# Changing a nanobody's side chains against a phage structural protein

The starting design is a 116-residue nanobody modelled against a structural protein, or possibly one domain of it, from an unclassified member of the Caudoviricetes. All structures and binding effects here are computed, and only experiments could confirm them.

Target: MKRIATTNKNNIWYDYLIFKVGDAISHLSRDWINVSGSNSEPNNSSSDWVSTSQNSSSLKETIAATEDQTVIELTTDPDSVEVFINQAYQIEEIDYTYLDGTITMTNTLYEGDIINVRKF

Starting nanobody: EVQLVESGGGLVQAGGSLRLFCAASGFLSSNTNAAWLRQAPGKRREWVALIESGGTTRYADSVKDRFTISRDNAKNTVSLQMNSLKPEDTAIYFCARKADYRRTLWGQGTQVTVSS

Backbone model:
């Protein structure tokens, strides 16, 4: 039984979905646009899809800080990061350093601070 | 409210020099960490030079030995001397000053354009 992609309320790719050219889906931490009307698995090798962004959950982390925290261990090891604390841009080498999946803050965080990390 | 104002940007030929200045529009403790950052078209913002409260300076590899950050605590200004400029140095340059360890003051930026 086939389902039309327009009924996919969570924007999650499944192999049973039916797509039209221009339909969008999220898969493998990326957004994809259908360019063929066929449904292969979205990936960098697929002729059915082109990536529209790297705006996926694997490219971002949101972490609630604990009191006196200085070390933030990411779940992945990106080449570089941008760090925001309570939406305030942090300056690398002044406010933090980054190495191999670990962010080290120059000053302690407070419980309830919201750490947003963009990964590159 | 204290604001930072950058000046000294402009158009310069490759190999030339520019000096940027950063002044505060009100009271700001002179003994704070400061930095210059830049953002080229289509690129992320990046730090290029910083000066710590104790006077220690550090530079991004791409500008090391060409740029010099300095601070005049009496005048409460921060400057960036940029020598041997290259076209890849073309960017909007921002001054940043820590008002305290949690707050950063930013200027609106000054354009530097290096022609080949």
């Amino acid at each position: 039984m086939k389902r039309i992609a327009t009924t996919n309320k969570n924007n999650i790719w499944y192999d049973y979905l039916i797509f039209k050219v221009g339909d969008a889906i999220s898969h493998l931490s990326r957004d994809w646009i259908n360019v063929s009307g066929s449904n292969s698995e979205p990936n960098n090798s697929s002729s059915d899809w082109v990536s529209t962004s790297q705006n996926s959950s694997s490219l971002k982390e949101t972490i609630a800080a604990t009191e006196d925290q200085t070390v933030i261990e990411l779940t992945t090891d990106p080449d570089s990061v941008e760090v925001f604390i309570n939406q305030a841009y942090q300056i690398e080498e002044i406010d933090y350093t980054y190495l191999d999946g670990t962010i080290t803050m120059t000053n302690t965080l407070y419980e309830g601070d919201i750490i947003n990390v963009r990964k590159f | 409210e204290v604001q930072l104002v950058e000046s000294g940007g402009g158009l310069v030929q490759a190999g030339g020099s520019l000096r940027l200045f950063c002044a505060a529009s009100g009271f700001l403790s002179s003994n704070t960490n400061a930095a210059w950052l830049r953002q080229a078209p289509g690129k992320r913002r990046e730090w290029v030079a910083l000066i710590e409260s104790g006077g220690t300076t550090r530079y991004a590899d791409s500008v090391k030995d060409r740029f010099t950050i300095s601070r005049d605590n009496a005048k409460n200004t921060v400057s960036l001397q940029m020598n041997s400029l290259k076209p890849e140095d073309t960017a909007i340059y921002f001054c940043a000053r820590k008002a305290d360890y949690r707050r950063t003051l930013w200027g609106q930026g000054t354009q530097v354009t290096v022609s080949s």

Numbering runs sequentially along each chain, without an antibody scheme. The nanobody sits mostly on target loops. Its framework residues Leu37, Arg45, Trp47 and Trp106 cover the target's Tyr89, Ile91, Glu92 and Glu93, while Arg44 reaches target strands at Ser80, Glu82 and Phe120. Of its binding loops, CDR1 meets target Ile94, CDR2 meets Glu93 and Ile94, and CDR3 spans Ile94, Asp95, Asn107, Tyr110 and Asp113.

Each mutant is made from, and compared with, the working design, meaning the best so far.

## CDR2 and CDR3 at the acidic patches

The first mutant is p.Leu50Glu + p.Arg102Lys. Leu50 in CDR2 rests against target Glu93 and Ile94, while Arg102 in CDR3 lies on target Tyr110 and forms a salt bridge with Asp113. The pair is predicted to bind far worse, with no reliable placement on the target. A glutamate beside Glu93 could be repelled, but the two changes cannot be separated here.

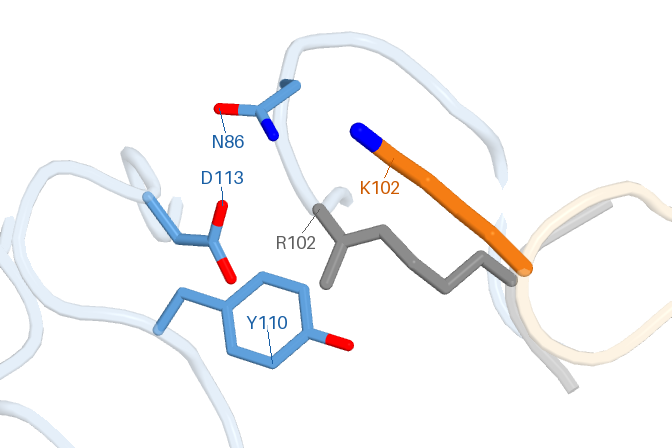
Close-up of p.Arg102Lys laid onto the earlier pose, with the old side chain gray, the new one orange, and target Asn86, Tyr110 and Asp113 blue. Each close-up shows one of several predicted models, with close polar atoms joined by dashes; only those that persist from model to model count as bonds in the text.

The change p.Arg58Tyr replaces a CDR2 arginine that lies along target Glu93, pairs with its charge and hydrogen-bonds to its backbone. This is predicted to impair binding severely, and the binding mode becomes uncertain. Tyrosine can donate a hydrogen bond but carries no positive charge, so the lost salt bridge is a likely cause.

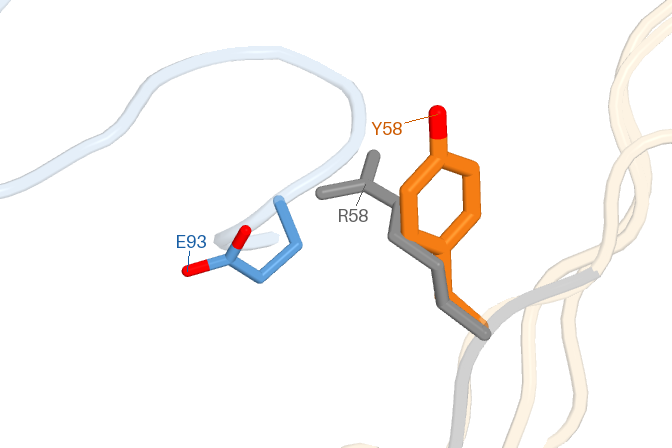
p.Arg58Tyr overlaid on the earlier pose, beside target Glu93.

In p.Gly54Asp + p.Arg58Lys + p.Tyr101Arg, the same arginine changes along with Gly54, a CDR2 residue without a lasting contact, and CDR3's Tyr101, which touches target Asn107 and hydrogen-bonds to Tyr110. The mutant is predicted to bind better and becomes the working design.

Lys58 keeps only the salt bridge to Glu93, suggesting that charge is what counts there. Arg101 gives up the bond to Tyr110 but stays against Asn107 and gains a backbone hydrogen bond with it. Asp54 makes no consistent contact. No single change can be credited.

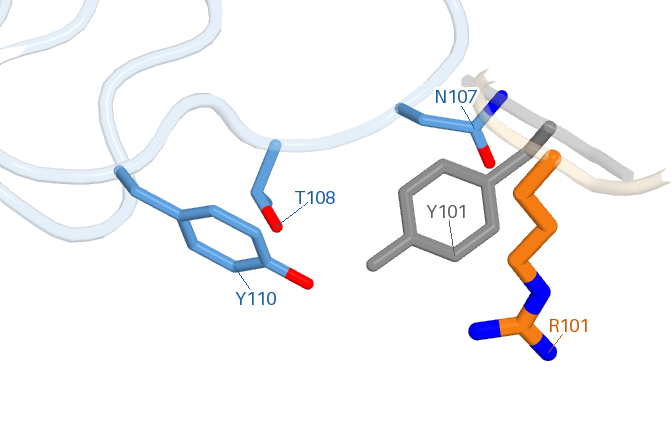
p.Tyr101Arg with target Asn107, Thr108 and Tyr110.

## Around target Ile94 and Tyr110

The mutant p.Ala35Trp + p.Arg102Ile alters a CDR1 alanine that just grazes target Ile94, and the arginine paired with target Asp113. It is predicted to bind much worse and finds no dependable pose. Isoleucine cannot form the salt bridge, and tryptophan may be too large for the alanine's space.

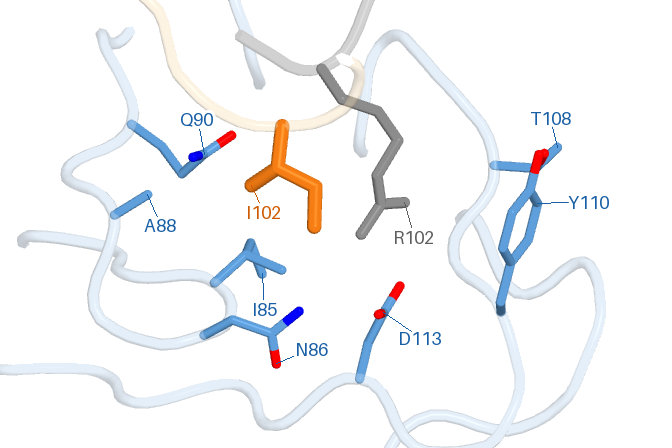
p.Arg102Ile among target Asn86, Thr108, Tyr110 and Asp113.

With p.Ala34Arg + p.Ala35Ser + p.Arg102Lys, both CDR1 alanines at the fringe of target Ile94 change, as does the arginine on Tyr110 and Asp113. The combination is predicted to impair binding greatly, leaving the complex unresolved. It shares Lys102 with the first mutant, which raises suspicion without isolating a cause.

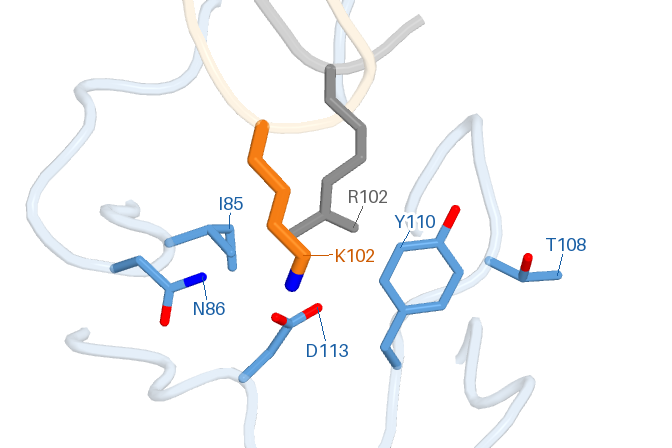
p.Arg102Lys superimposed on the earlier pose, near target Asn86, Tyr110 and Asp113.

On its own, p.Leu50Phe puts an aromatic ring in place of the leucine against target Glu93 and Ile94. The mutant is predicted to bind far worse, with no trustworthy docked structure. Both side chains are hydrophobic, so size or shape probably matters: a rigid ring may not fit where leucine does.

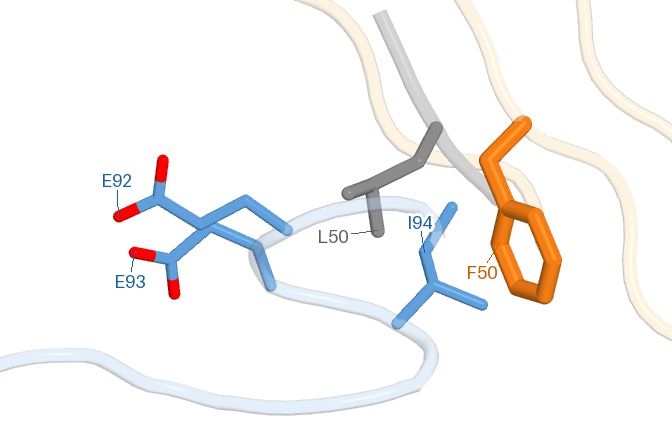
p.Leu50Phe beside target Glu92, Glu93 and Ile94.

## CDR1 and the CDR3 arginines

The mutant p.Leu28Ile + p.Asn31Asp + p.Arg101Tyr changes two CDR1 residues that make no regular contact, and returns the arginine at target Asn107 to tyrosine. It is predicted to bind much worse, and its position on the target is unclear. Tyr101 was compatible with the starting pose, so the contacts alone do not explain so large a loss.

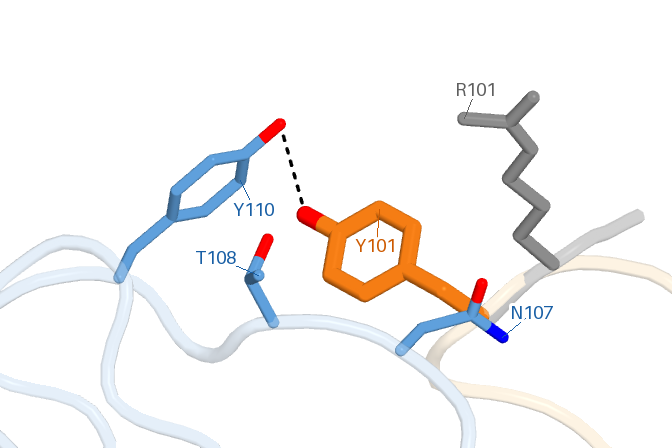
p.Arg101Tyr near target Asn107, Thr108 and Tyr110.

Next, p.Arg102Lys appears alone, at the contact with target Tyr110 and Asp113. It is predicted to impair binding sharply, and no convincing pose remains. Positive charge is evidently not enough here. Arginine's flat guanidinium group can lie against a ring while hydrogen-bonding to a carboxylate, which the shorter lysine may be unable to match. This change could by itself account for both earlier losses involving Lys102.

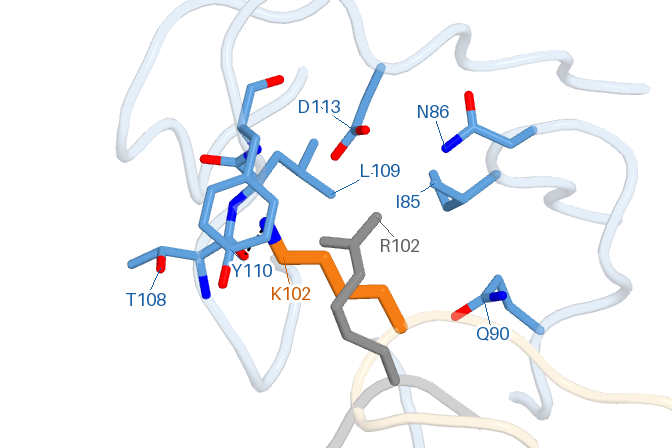
p.Arg102Lys with target Asn86, Thr108, Tyr110 and Asp113.

In p.Ala35Trp + p.Glu52Trp + p.Arg102His, tryptophans replace residues that lightly brush target Ile94 and Glu93 respectively, the second in CDR2, and histidine replaces the partner of Asp113. The mutant is predicted to bind far worse, without a settled orientation. Histidine is short and mostly neutral, a poor substitute in a salt bridge, though the added bulk may also contribute.

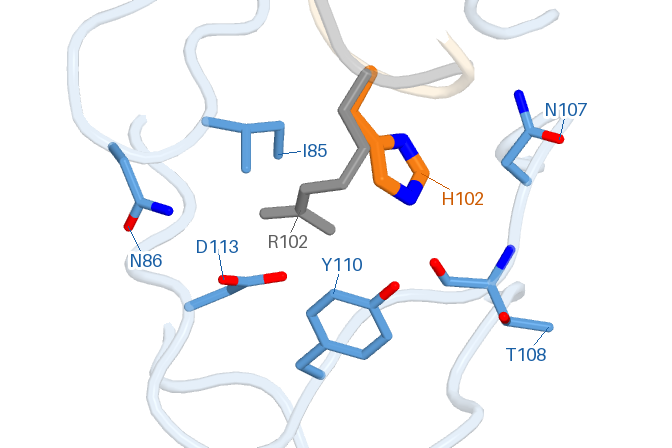
p.Arg102His laid onto the earlier pose, near target Asn107, Tyr110 and Asp113.

## Beside target Glu93 and Ile94

The pair p.Asn33Arg + p.Glu52Arg replaces CDR1's Asn33, which rests on target Ile94, and the glutamate at the edge of Glu93. It is predicted to bind worse, although a pose is retained. Arg33 only skims target Ile94, Thr106 and Asn107, and Arg52 holds no contact. Adding positive charge near an acidic loop seems to offer little when no salt bridge forms.

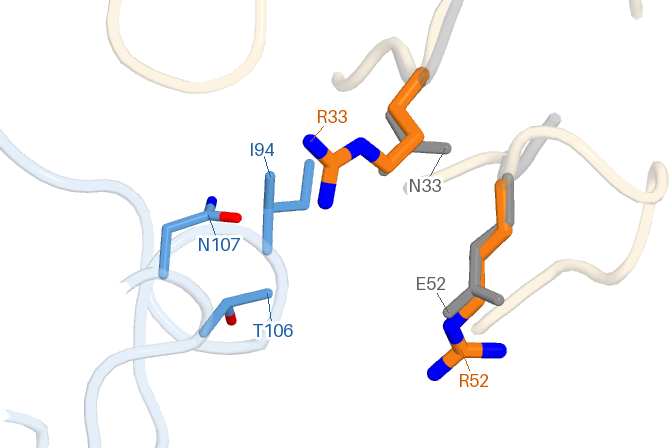
p.Asn33Arg + p.Glu52Arg with target Ile94, Thr106 and Asn107, the old binder laid onto the new pose.

The mutant p.Lys58Tyr + p.Ala96Pro + p.Arg101Gln changes the lysine paired with target Glu93, a CDR3 alanine glancing off Ile91, and the arginine against Asn107. It is predicted to impair binding heavily, with no credible arrangement of the two proteins. This agrees with the earlier result for Tyr58 alone, though proline could also distort CDR3.

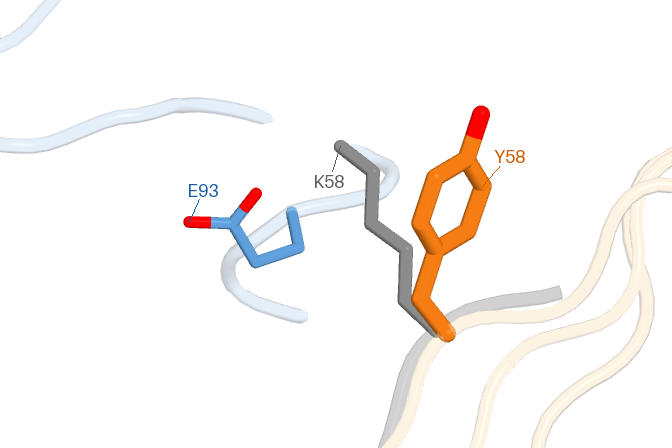
p.Lys58Tyr overlaid on the earlier pose, next to target Glu93.

Both residues in p.Ala35Leu + p.Leu50His lie near target Ile94, the alanine marginally and the leucine firmly, with Leu50 also meeting Glu93. The mutant is predicted to bind much worse and cannot be placed with confidence. A polar ring at position 50 may fit as poorly as phenylalanine appears to, and Leu35 could add crowding.

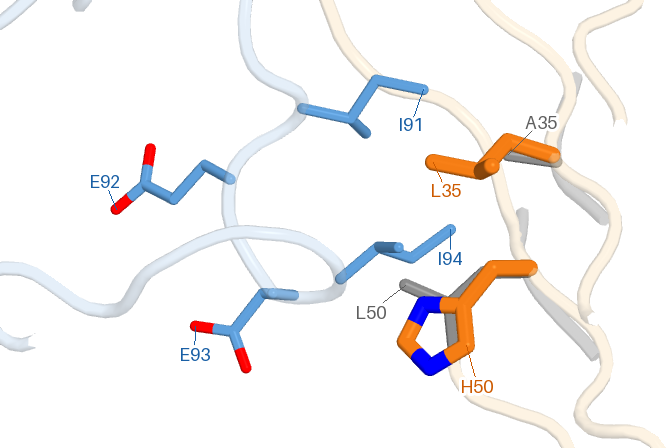
p.Ala35Leu + p.Leu50His on the earlier pose, with target Ile91, Glu92, Glu93 and Ile94.

In p.Ala34Ser + p.Thr57Ile, the alanine has only a faint contact with target Ile94, and the CDR2 threonine has no persistent one. The pair is predicted to improve binding, and both changes enter the working design. Ser34 still just grazes Ile94 and Ile57 stays clear of the target, so the contacts do not explain the gain. An effect on the nanobody's own shape is possible.

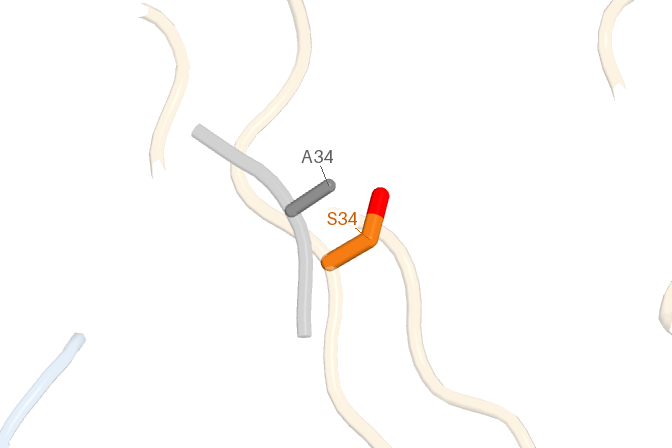
p.Ala34Ser, with no target residue close enough to be drawn.

The single change p.Glu52Tyr replaces the glutamate that scarcely reaches target Glu93. This mutant is predicted to bind better and is carried forward. Tyr52 lies against Glu93 and hydrogen-bonds to its backbone. The likely benefit is twofold: a negative charge leaves the neighbourhood of an acidic loop, and a ring with a hydroxyl supplies both surface contact and a polar bond.

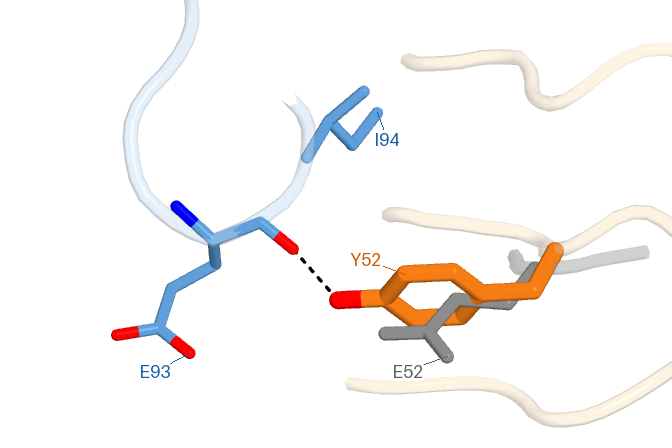
p.Glu52Tyr beside target Glu93 and Ile94.

## CDR3 and the charge pairs

The mutant p.Arg101Val + p.Arg102Phe replaces the arginine at target Asn107 and the one at Tyr110 and Asp113. It is predicted to bind worse, while still adopting a defined pose. Val101 touches Asn107 without the backbone bond, Phe102 shifts to target Asn107 and Leu109, and the nanobody's Tyr52 gains contact with Ile94. A pose can therefore survive without Arg102, but the new contacts apparently do not repay the lost polar ones.

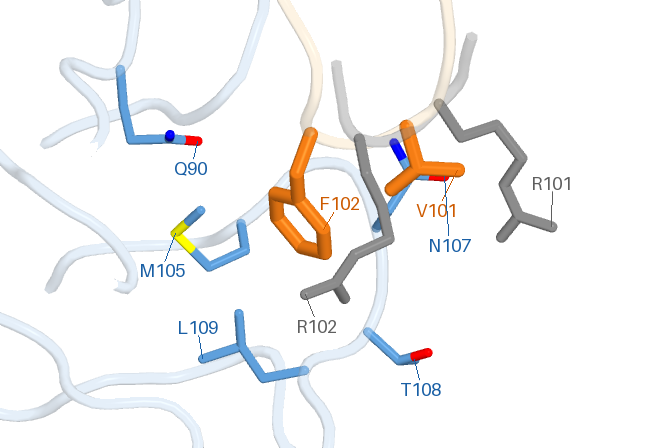
p.Arg101Val + p.Arg102Phe near target Asn107, Thr108 and Leu109, with the old binder laid onto the new pose.

The changes p.Leu50Asn + p.Lys98Tyr + p.Arg102Phe affect the leucine on target Glu93 and Ile94, a CDR3 lysine that lies on Ile94 and pairs with Asp95, and the partner of Asp113. Together they are predicted to impair binding severely, and no reliable complex emerges. Since Phe102 allowed a pose in the previous mutant, losing Leu50 or Lys98 probably adds to the damage.

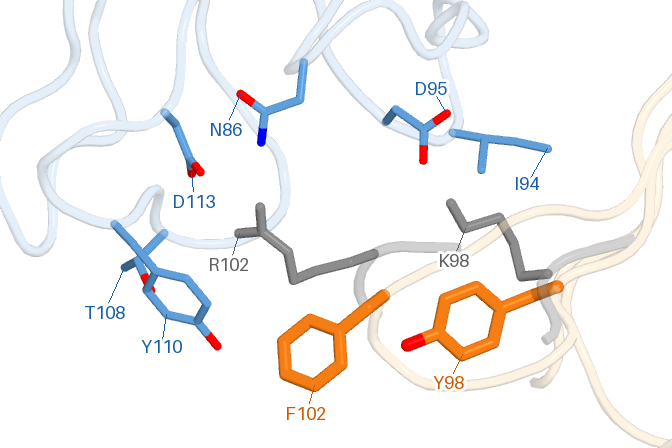
p.Lys98Tyr and p.Arg102Phe on the earlier pose, with target Ile94, Asp95, Tyr110 and Asp113.

In p.Lys58Phe + p.Ala96Ser + p.Thr104Val, the partner of target Glu93 changes along with two CDR3 residues on the margin of Ile91, of which Thr104 also brushes Asp95. The mutant is predicted to bind far worse, with its pose in doubt. As with tyrosine, a neutral ring at position 58 cannot keep the salt bridge, although the other changes may share responsibility.

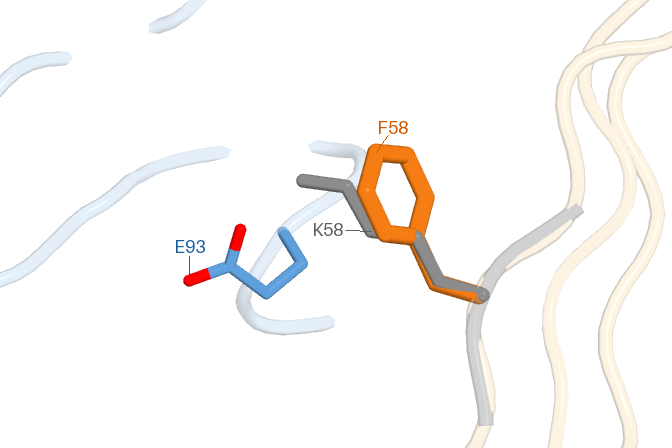
p.Lys58Phe superimposed on the earlier pose, beside target Glu93.

## The whole interface

The best design is the one completed by Tyr52. It carries p.Ala34Ser + p.Glu52Tyr + p.Gly54Asp + p.Thr57Ile + p.Arg58Lys + p.Tyr101Arg, has a confidently modelled interface, and is predicted to bind far better than the start.

Final nanobody: EVQLVESGGGLVQAGGSLRLFCAASGFLSSNTNSAWLRQAPGKRREWVALIYSDGTIKYADSVKDRFTISRDNAKNTVSLQMNSLKPEDTAIYFCARKADRRRTLWGQGTQVTVSS

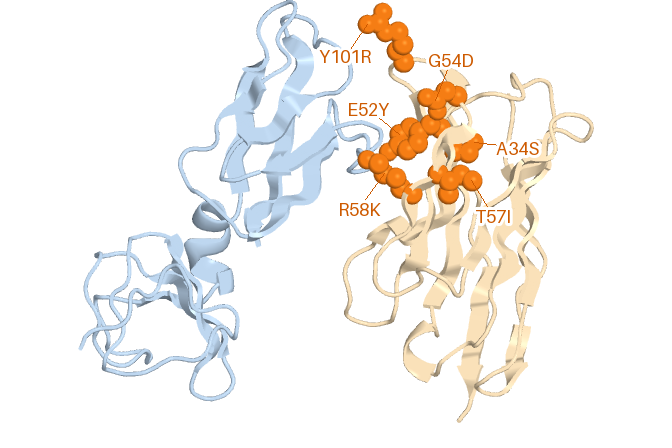
The final complex, with the target pale blue, the nanobody pale orange and side chains that differ from the start as orange spheres.

The predictions favor a binder that meets this target's acidic residues with well-placed positive charges. Target Glu93 suits lysine or arginine at position 58, with tyrosine at 52 bonding to its backbone. Target Tyr110 and Asp113 favor arginine specifically at 102. Lys98 pairs with target Asp95 and Arg44 with Glu82, though neither was changed alone, and Arg101 at target Asn107 arrived as part of a favorable group.

Around target Tyr89 through Ile94, the models support keeping Leu50 and Asn33, together with the untested framework contacts of Leu37, Arg45, Trp47 and Trp106. They argue against aromatic rings at 50 or 58, lysine at 102, and extra arginines that find no partner. Enlarging Ala35 also looks risky, although it was only tried alongside other changes.